Fitting a minibinder to archease

How do you get a grip on a surface where acids and bases sit side by side, with a few greasy groups scattered between them? Charged side chains are comfortable in water, and a binder has to offer them something in exchange. That is the problem posed by this site on archease from Acidobacteriota. Everything we say about binding, structures and outcomes alike, comes from computation rather than measurement.

Here is the target: MRRLLDHTADLRAEIEAPDLDALHAEAAALVRETLVGDSPVAGRVERRLAREGEDDAERFFRFVRELVYLFDAEGFLPSSARIEGDEVVVAGERFEPARHVAERQVKALTRHRFRFESGPGGARAELVFDL

And here is our starting minibinder, 89 residues long: GRRERARYRAFYDVKQAIYDEPTEAAVDRALEEMREQLRRAGLLEEFGGLSDEPFRRAREFVAELVREEILPDLGPEFIDELPAVIRRQ

Structure prediction before any mutation:
């Protein structure tokens, strides 16, 4: 489940999933939807992203930040993600104007309003993109 | 290529660090990390080793953006401007 919570220049979103692995998939979908809306994104290539951070919250924050970076640097659009050990495996493809409609520019993922919870009852996060 | 991506990453990380903490101390730390990233990638010589004067130019450029509160509007052009400032005579 993904829900936008914001009326300002920032885009604030809440995501939740049954577990941490599924939350990474929801985050990938959120980034895709933010960047290109309903444009279909195929899993043509994979990226393997190291899970870096002191705890699951920091590792998750850095994962989402890396997805924003990959679009800025390479035009990479995620279609799916899953945890494999100490990596997140992200499938996706490059942005192509013939296939995708750019809806937003994301300047950064902001830290000060980031929230994260993960446990036996599920996983959820609140994310704020600076547009 | 691989070389261009490493350059882009180094300057992108400065932008991200400043968004995380818009202070002069954060500018100093971000630019030191940028220098280290460029050194590890074998790109430091392209920027004059980021010695005292090029480093000071980079610092003054980024610090001015923080003081003038331009960061919320900072776009992708920062990634091109910072290396140009470093290379300026």
């Amino acid at each position: 489940m993904r829900r936008l919570l914001d009326h300002t220049a920032d885009l604030r979103a809440e995501i939740e999933a049954p577990d941490l692995d599924a939350l990474h998939a929801e985050a990938a979908a959120l980034v895709r939807e933010t960047l290109v809306g309903d444009s279909p994104v195929a899993g043509r290539v994979e990226r393997r992203l190291a899970r870096e951070g002191e705890d699951d919250a920091e590792r998750f924050f850095r994962f989402v930040r890396e997805l924003v970076y990959l679009f800025d640097a390479e035009g990479f659009l995620p279609s799916s993600a899953r945890i494999e050990g100490d990596e997140v495996v992200v499938a996706g493809e490059r942005f192509e104007p013939a296939r995708h409609v750019a809806e937003r520019q994301v300047k950064a993922l902001t830290r000060h309003r980031f929230r994260f919870e993960s446990g036996p009852g599920g996983a959820r996060a609140e994310l704020v993109f600076d547009l | 290529g691989r070389r261009e991506r490493a350059r882009y990453r180094a300057f992108y990380d400065v932008k991200q660090a400043i968004y995380d903490e818009p202070t002069e101390a954060a500018v100093d730390r971000a630019l030191e990390e940028m220098r280290e990233q460029l050194r590890r990638a074998g790109l430091l010589e392209e920027f004059g080793g980021l010695s005292d004067e090029p480093f000071r130019r980079a610092r003054e450029f980024v610090a001015e953006l923080v003081r003038e509160e331009i960061l919320p509007d900072l776009g992708p052009e920062f990634i091109d401007e910072l290396p140009a400032v470093i290379r300026r005579q």

The binder's first helix makes most of the contacts. Its Y8, R9 and Y12 gather around target Y69, Q16 and D20 meet target R65, and K15 and Y19 reach a target strand at K107 and A108. Each candidate makes replacements in the best binder so far, which we call the parent sequence.

We begin with R9->V, and it is predicted to bind far worse. The arginine forms a salt bridge with target E66 and lies against target Y69. Valine has neither the charge nor the reach for that, which may be why no reliable binding arrangement emerges.

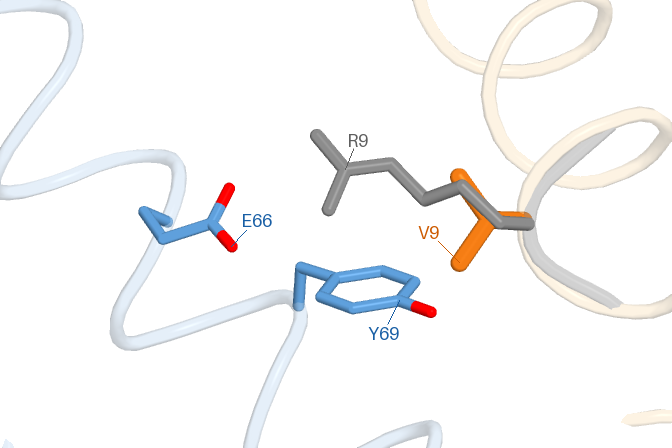
R9->V laid onto the parent's pose near target E66 and Y69, with the old side chain gray, the new one orange and target residues blue. Here and below, any dashes link polar atoms that lie close in one sampled model; a bond that most other predictions lack is treated as absent in the text.

Next, R9->Y comes with P76->D in helix 6, and the pair ranks worse. The binder sits differently: Y9 meets target R65 and A108 and hydrogen-bonds to the backbone of target L109. Where proline only grazes target Q105, D76 pairs with target K107. Apparently these contacts do not repay the loss of the bridge to E66.

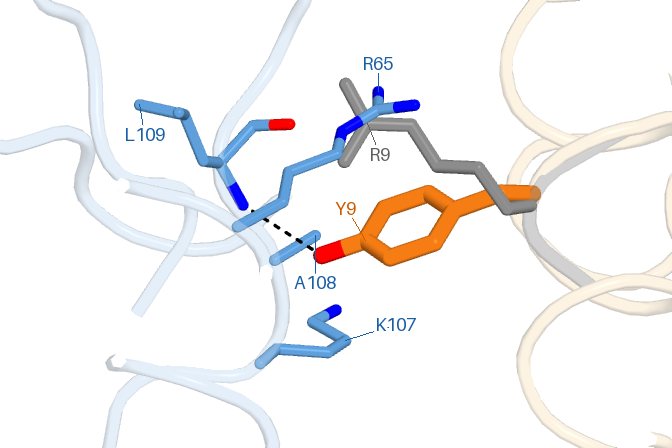
R9->Y, with the old binder laid onto the new pose, near target R65, K107, A108 and L109.

With D20->I we get a large predicted loss. The aspartate balances the positive charge of target R65, which isoleucine cannot do, and the binder's placement becomes uncertain.

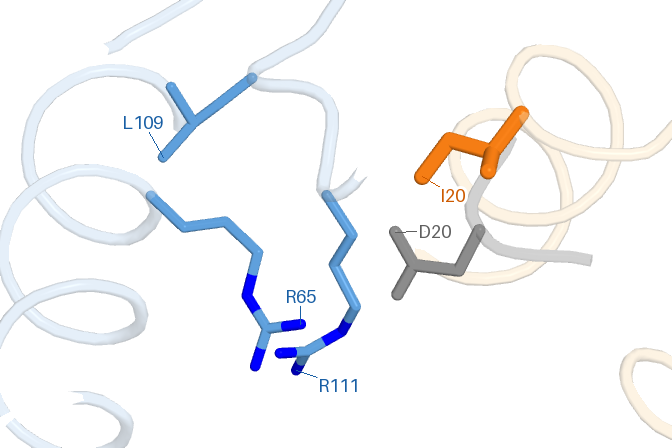
D20->I beside target R65, L109 and R111.

What about D20->N, together with D73->Q in helix 5? This comes out far behind in the prediction, with no dependable pose. Both amides keep polarity and give up charge. Since D73 only brushes target K107, I suspect the lost bridge from D20 to target R65, though the two effects are not separated.

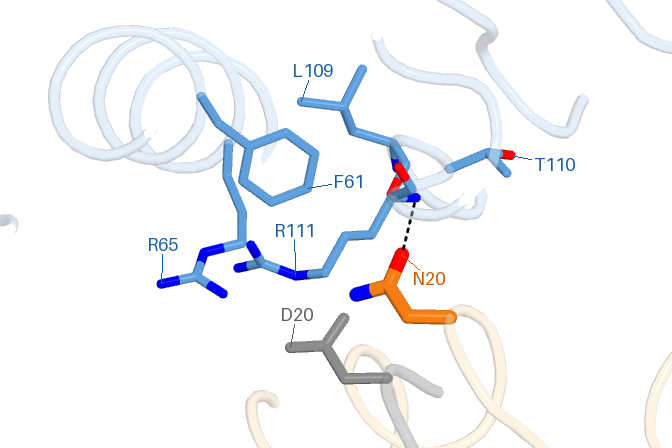
D20->N among target F61, R65, L109, T110 and R111.

Now take Q16->M, which is predicted to bind better. Glutamine rests against target R65; methionine keeps that contact and adds target A108. A flexible, nonpolar chain plausibly suits the space between an arginine's hydrocarbon stem and an alanine's methyl group. Although binder Y12 loses its hydrogen bond to target D72, this becomes the parent sequence.

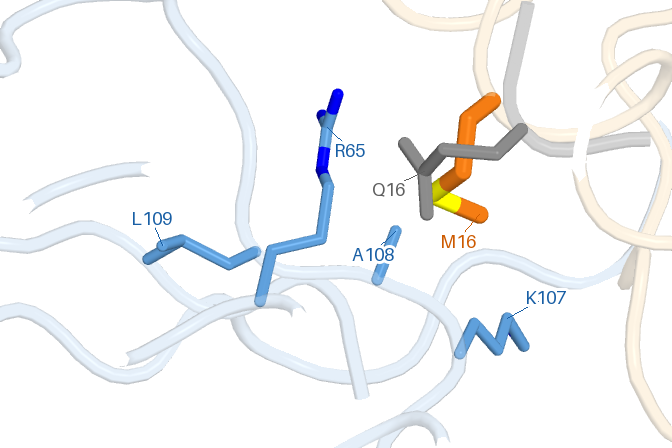
Q16->M with target R65, K107, A108 and L109.

Y8->F and P76->L together come out ahead in the prediction. Phenylalanine keeps the ring against target Y69, D72 and A73, giving up the hydrogen bond that the parent's tyrosine makes to the D72 backbone. Leucine settles against target D72, where proline had no lasting contact, and binder Y12 regains its hydrogen bond. The extra packing may help, but we cannot divide the credit. Both replacements are carried forward.

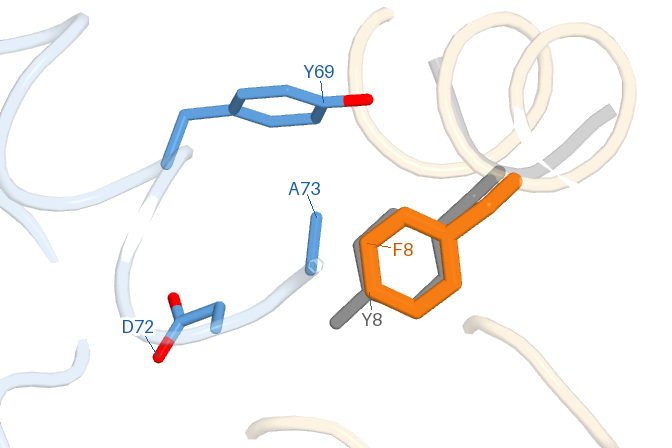
Y8->F against target Y69, D72 and A73.

On this new parent we try R9->V again, and it ranks far worse. With the arginine's hold on target E66 and Y69 removed, the binder cannot be placed reliably, despite the changes elsewhere.

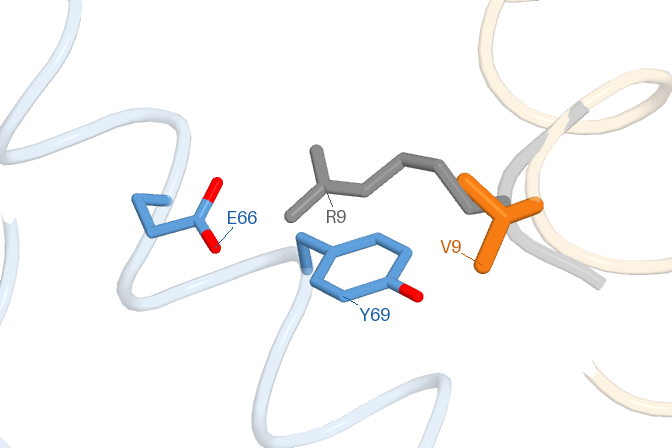
R9->V overlaid on the parent's pose, with target E66 and Y69.

Pairing R9->G with L76->F brings a large predicted loss and no convincing complex. Glycine removes the bridge to target E66 and tends to loosen a helix, while phenylalanine adds bulk where leucine meets target D72. Losing R9 could be enough, so we learn little about F76.

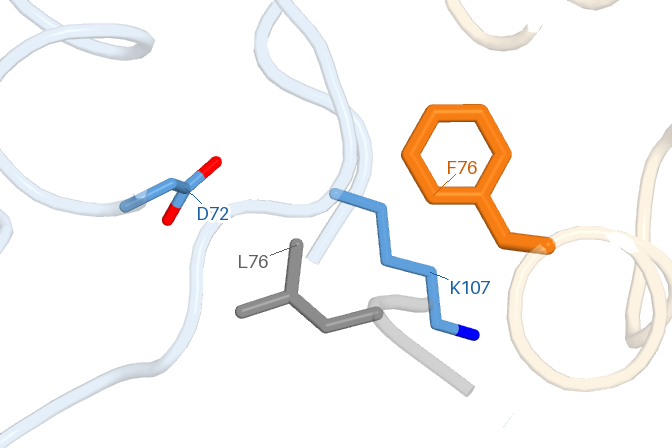
L76->F overlaid on the parent's pose, near target D72 and K107.

The candidate K15->V is predicted to bind far worse. Lysine donates a hydrogen bond to the backbone of target K107. Valine is short, has no side-chain donor and makes no consistent contact, which suggests that this link to the strand matters.

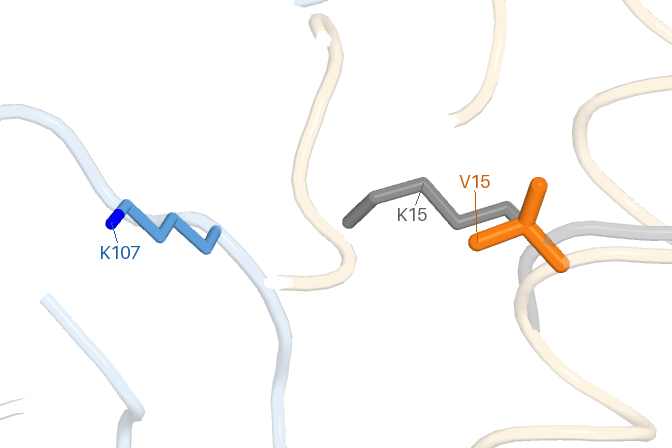
K15->V beside target K107.

Y12->K with D73->S falls far behind in the prediction, and the pose is unresolved. Tyrosine lies against target Y69 and D72 and hydrogen-bonds to the latter. Lysine might seem a natural partner for that acid, but it lacks the broad ring. That is the likelier cause, as D73 hardly reaches target K107.

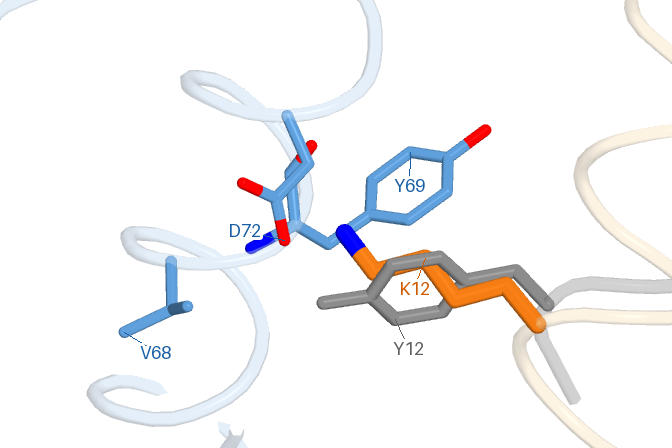
Y12->K overlaid on the parent's pose, with target V68, Y69 and D72.

Then we have Y12->R with Y19->V, which ranks far worse. Besides the ring at 12, we lose one that covers target A108 and D130 and hydrogen-bonds to D130. No trustworthy pose remains, and either replacement could be responsible.

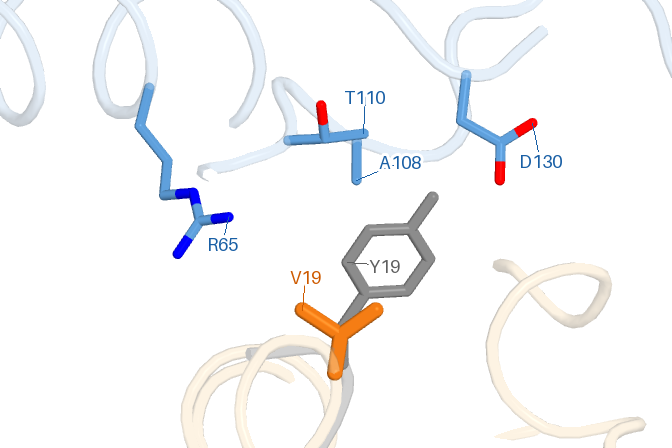
Y19->V overlaid on the parent's pose, near target R65, A108, T110 and D130.

Combining K15->R with L74->M in helix 5 gives a predicted gain. Arginine hydrogen-bonds to the backbone of target K107, as lysine does, and neither residue at 74 stays in touch with the target. The contacts do not explain this gain. Both replacements enter the parent sequence.

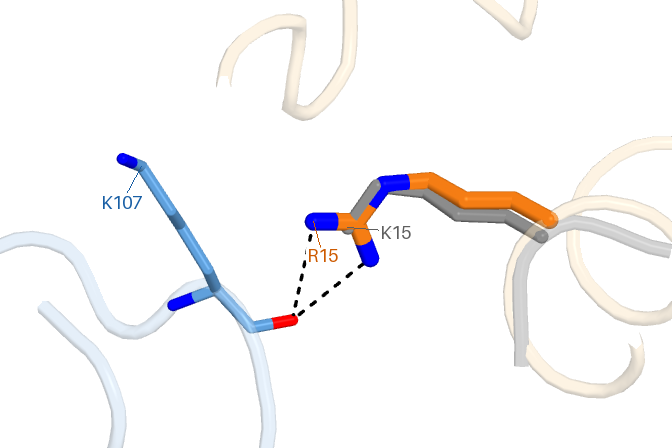
K15->R beside target K107.

We return to Y12->R with Y19->V, and the pair is predicted to bind far worse, again without a clear pose. In this parent, Y19 also touches target T110. Arginine and valine apparently cannot stand in for two rings and their hydrogen bonds to target D72 and D130.

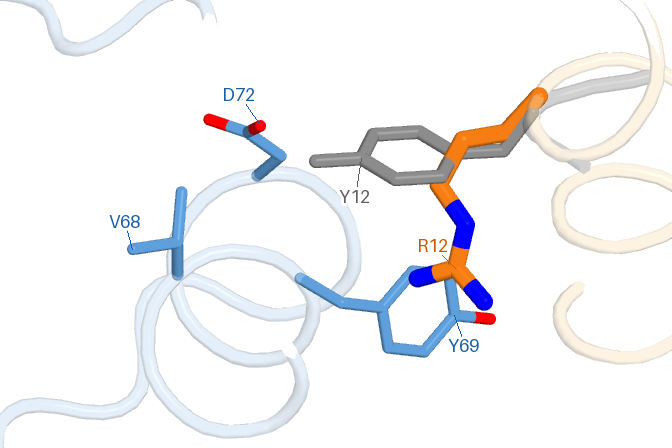
Y12->R overlaid on the parent's pose, with target V68, Y69 and D72.

Consider Y19->R with F47->L in helix 3: a large predicted loss. Position 47 has no persistent target contact before or after. R19 stays on target A108 and forms a salt bridge with target D130, but the packing against T110 and D130 goes, and binder M16 comes away from target R65.

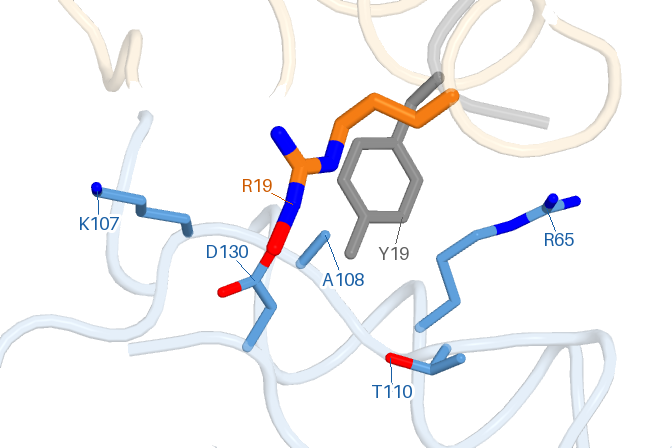
Y19->R, from the candidate with F47->L, near target R65, K107, A108, T110 and D130.

Y19->R by itself also ranks far worse, with the same contact changes. So this replacement is sufficient for the loss. The new salt bridge seems to be worth less than the ring's fit and the neighboring packing.

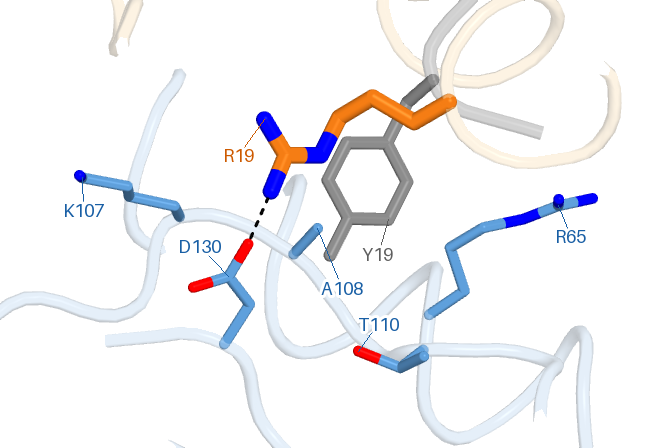
Y19->R alone, near target R65, K107, A108, T110 and D130.

R9->F plus Y19->D lands far behind in the prediction, with no credible placement. Phenylalanine cannot form a salt bridge with target E66, and aspartate would put a negative charge near target D130 in place of a ring. Both may contribute.

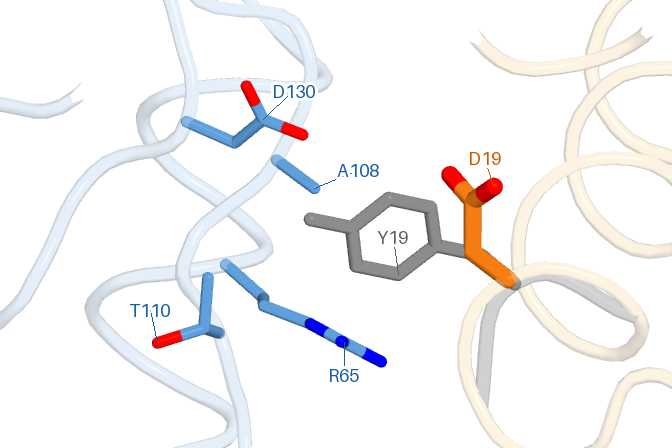
Y19->D overlaid on the parent's pose, with target R65, A108, T110 and D130.

A6->V in helix 1, joined with Y19->R, is predicted to bind far worse. Neither residue at 6 holds a target contact. R19 again trades ring packing for a bridge to target D130, and binder M16 loses target R65, so the valine offers no evident rescue.

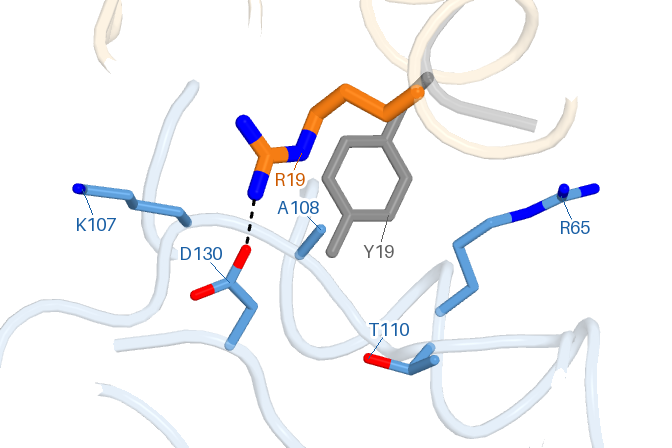
Y19->R, from the candidate with A6->V, near target R65, K107, A108, T110 and D130.

Our best design therefore carries Y8->F, K15->R, Q16->M, L74->M and P76->L. It ranks far better than the start, and its interface is predicted with confidence.

Its sequence is: GRRERARFRAFYDVRMAIYDEPTEAAVDRALEEMREQLRRAGLLEEFGGLSDEPFRRAREFVAELVREEILPDMGLEFIDELPAVIRRQ

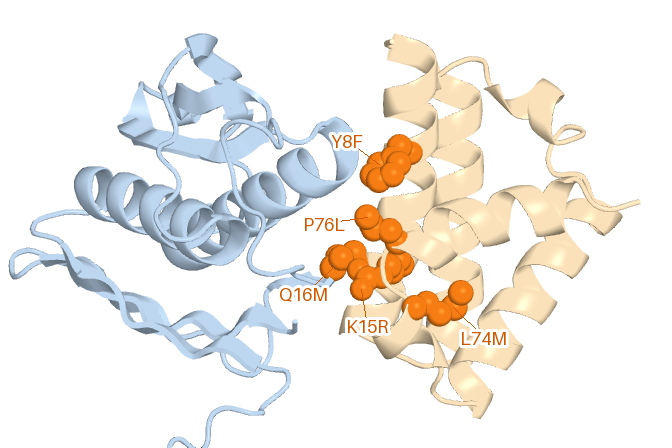
The final complex, with the target pale blue, the binder pale orange and side chains that differ from the start as orange spheres.

So what does this target want? The predictions favor a first helix that combines charge pairing with broad packing. They favor arginine at 9 for target E66 and Y69, aspartate at 20 for target R65 and R111, and tyrosines at 12 and 19 that both pack and hydrogen-bond at target D72 and D130. Position 15 suits a long donor for the target's K107 backbone, and 16 suits a flexible nonpolar chain between target R65 and A108.

Phenylalanine at 8 and leucine at 76 are favored as a pair around target D72. The final model also has salt bridges from binder R5 to target E74 and from binder D73 to target K107, neither tested alone. The predictions argue against removing the charge at 9 or 20, putting a short nonpolar residue at 15, or exchanging the tyrosines at 12 and 19 for charged side chains, even when an opposite charge waits on the target.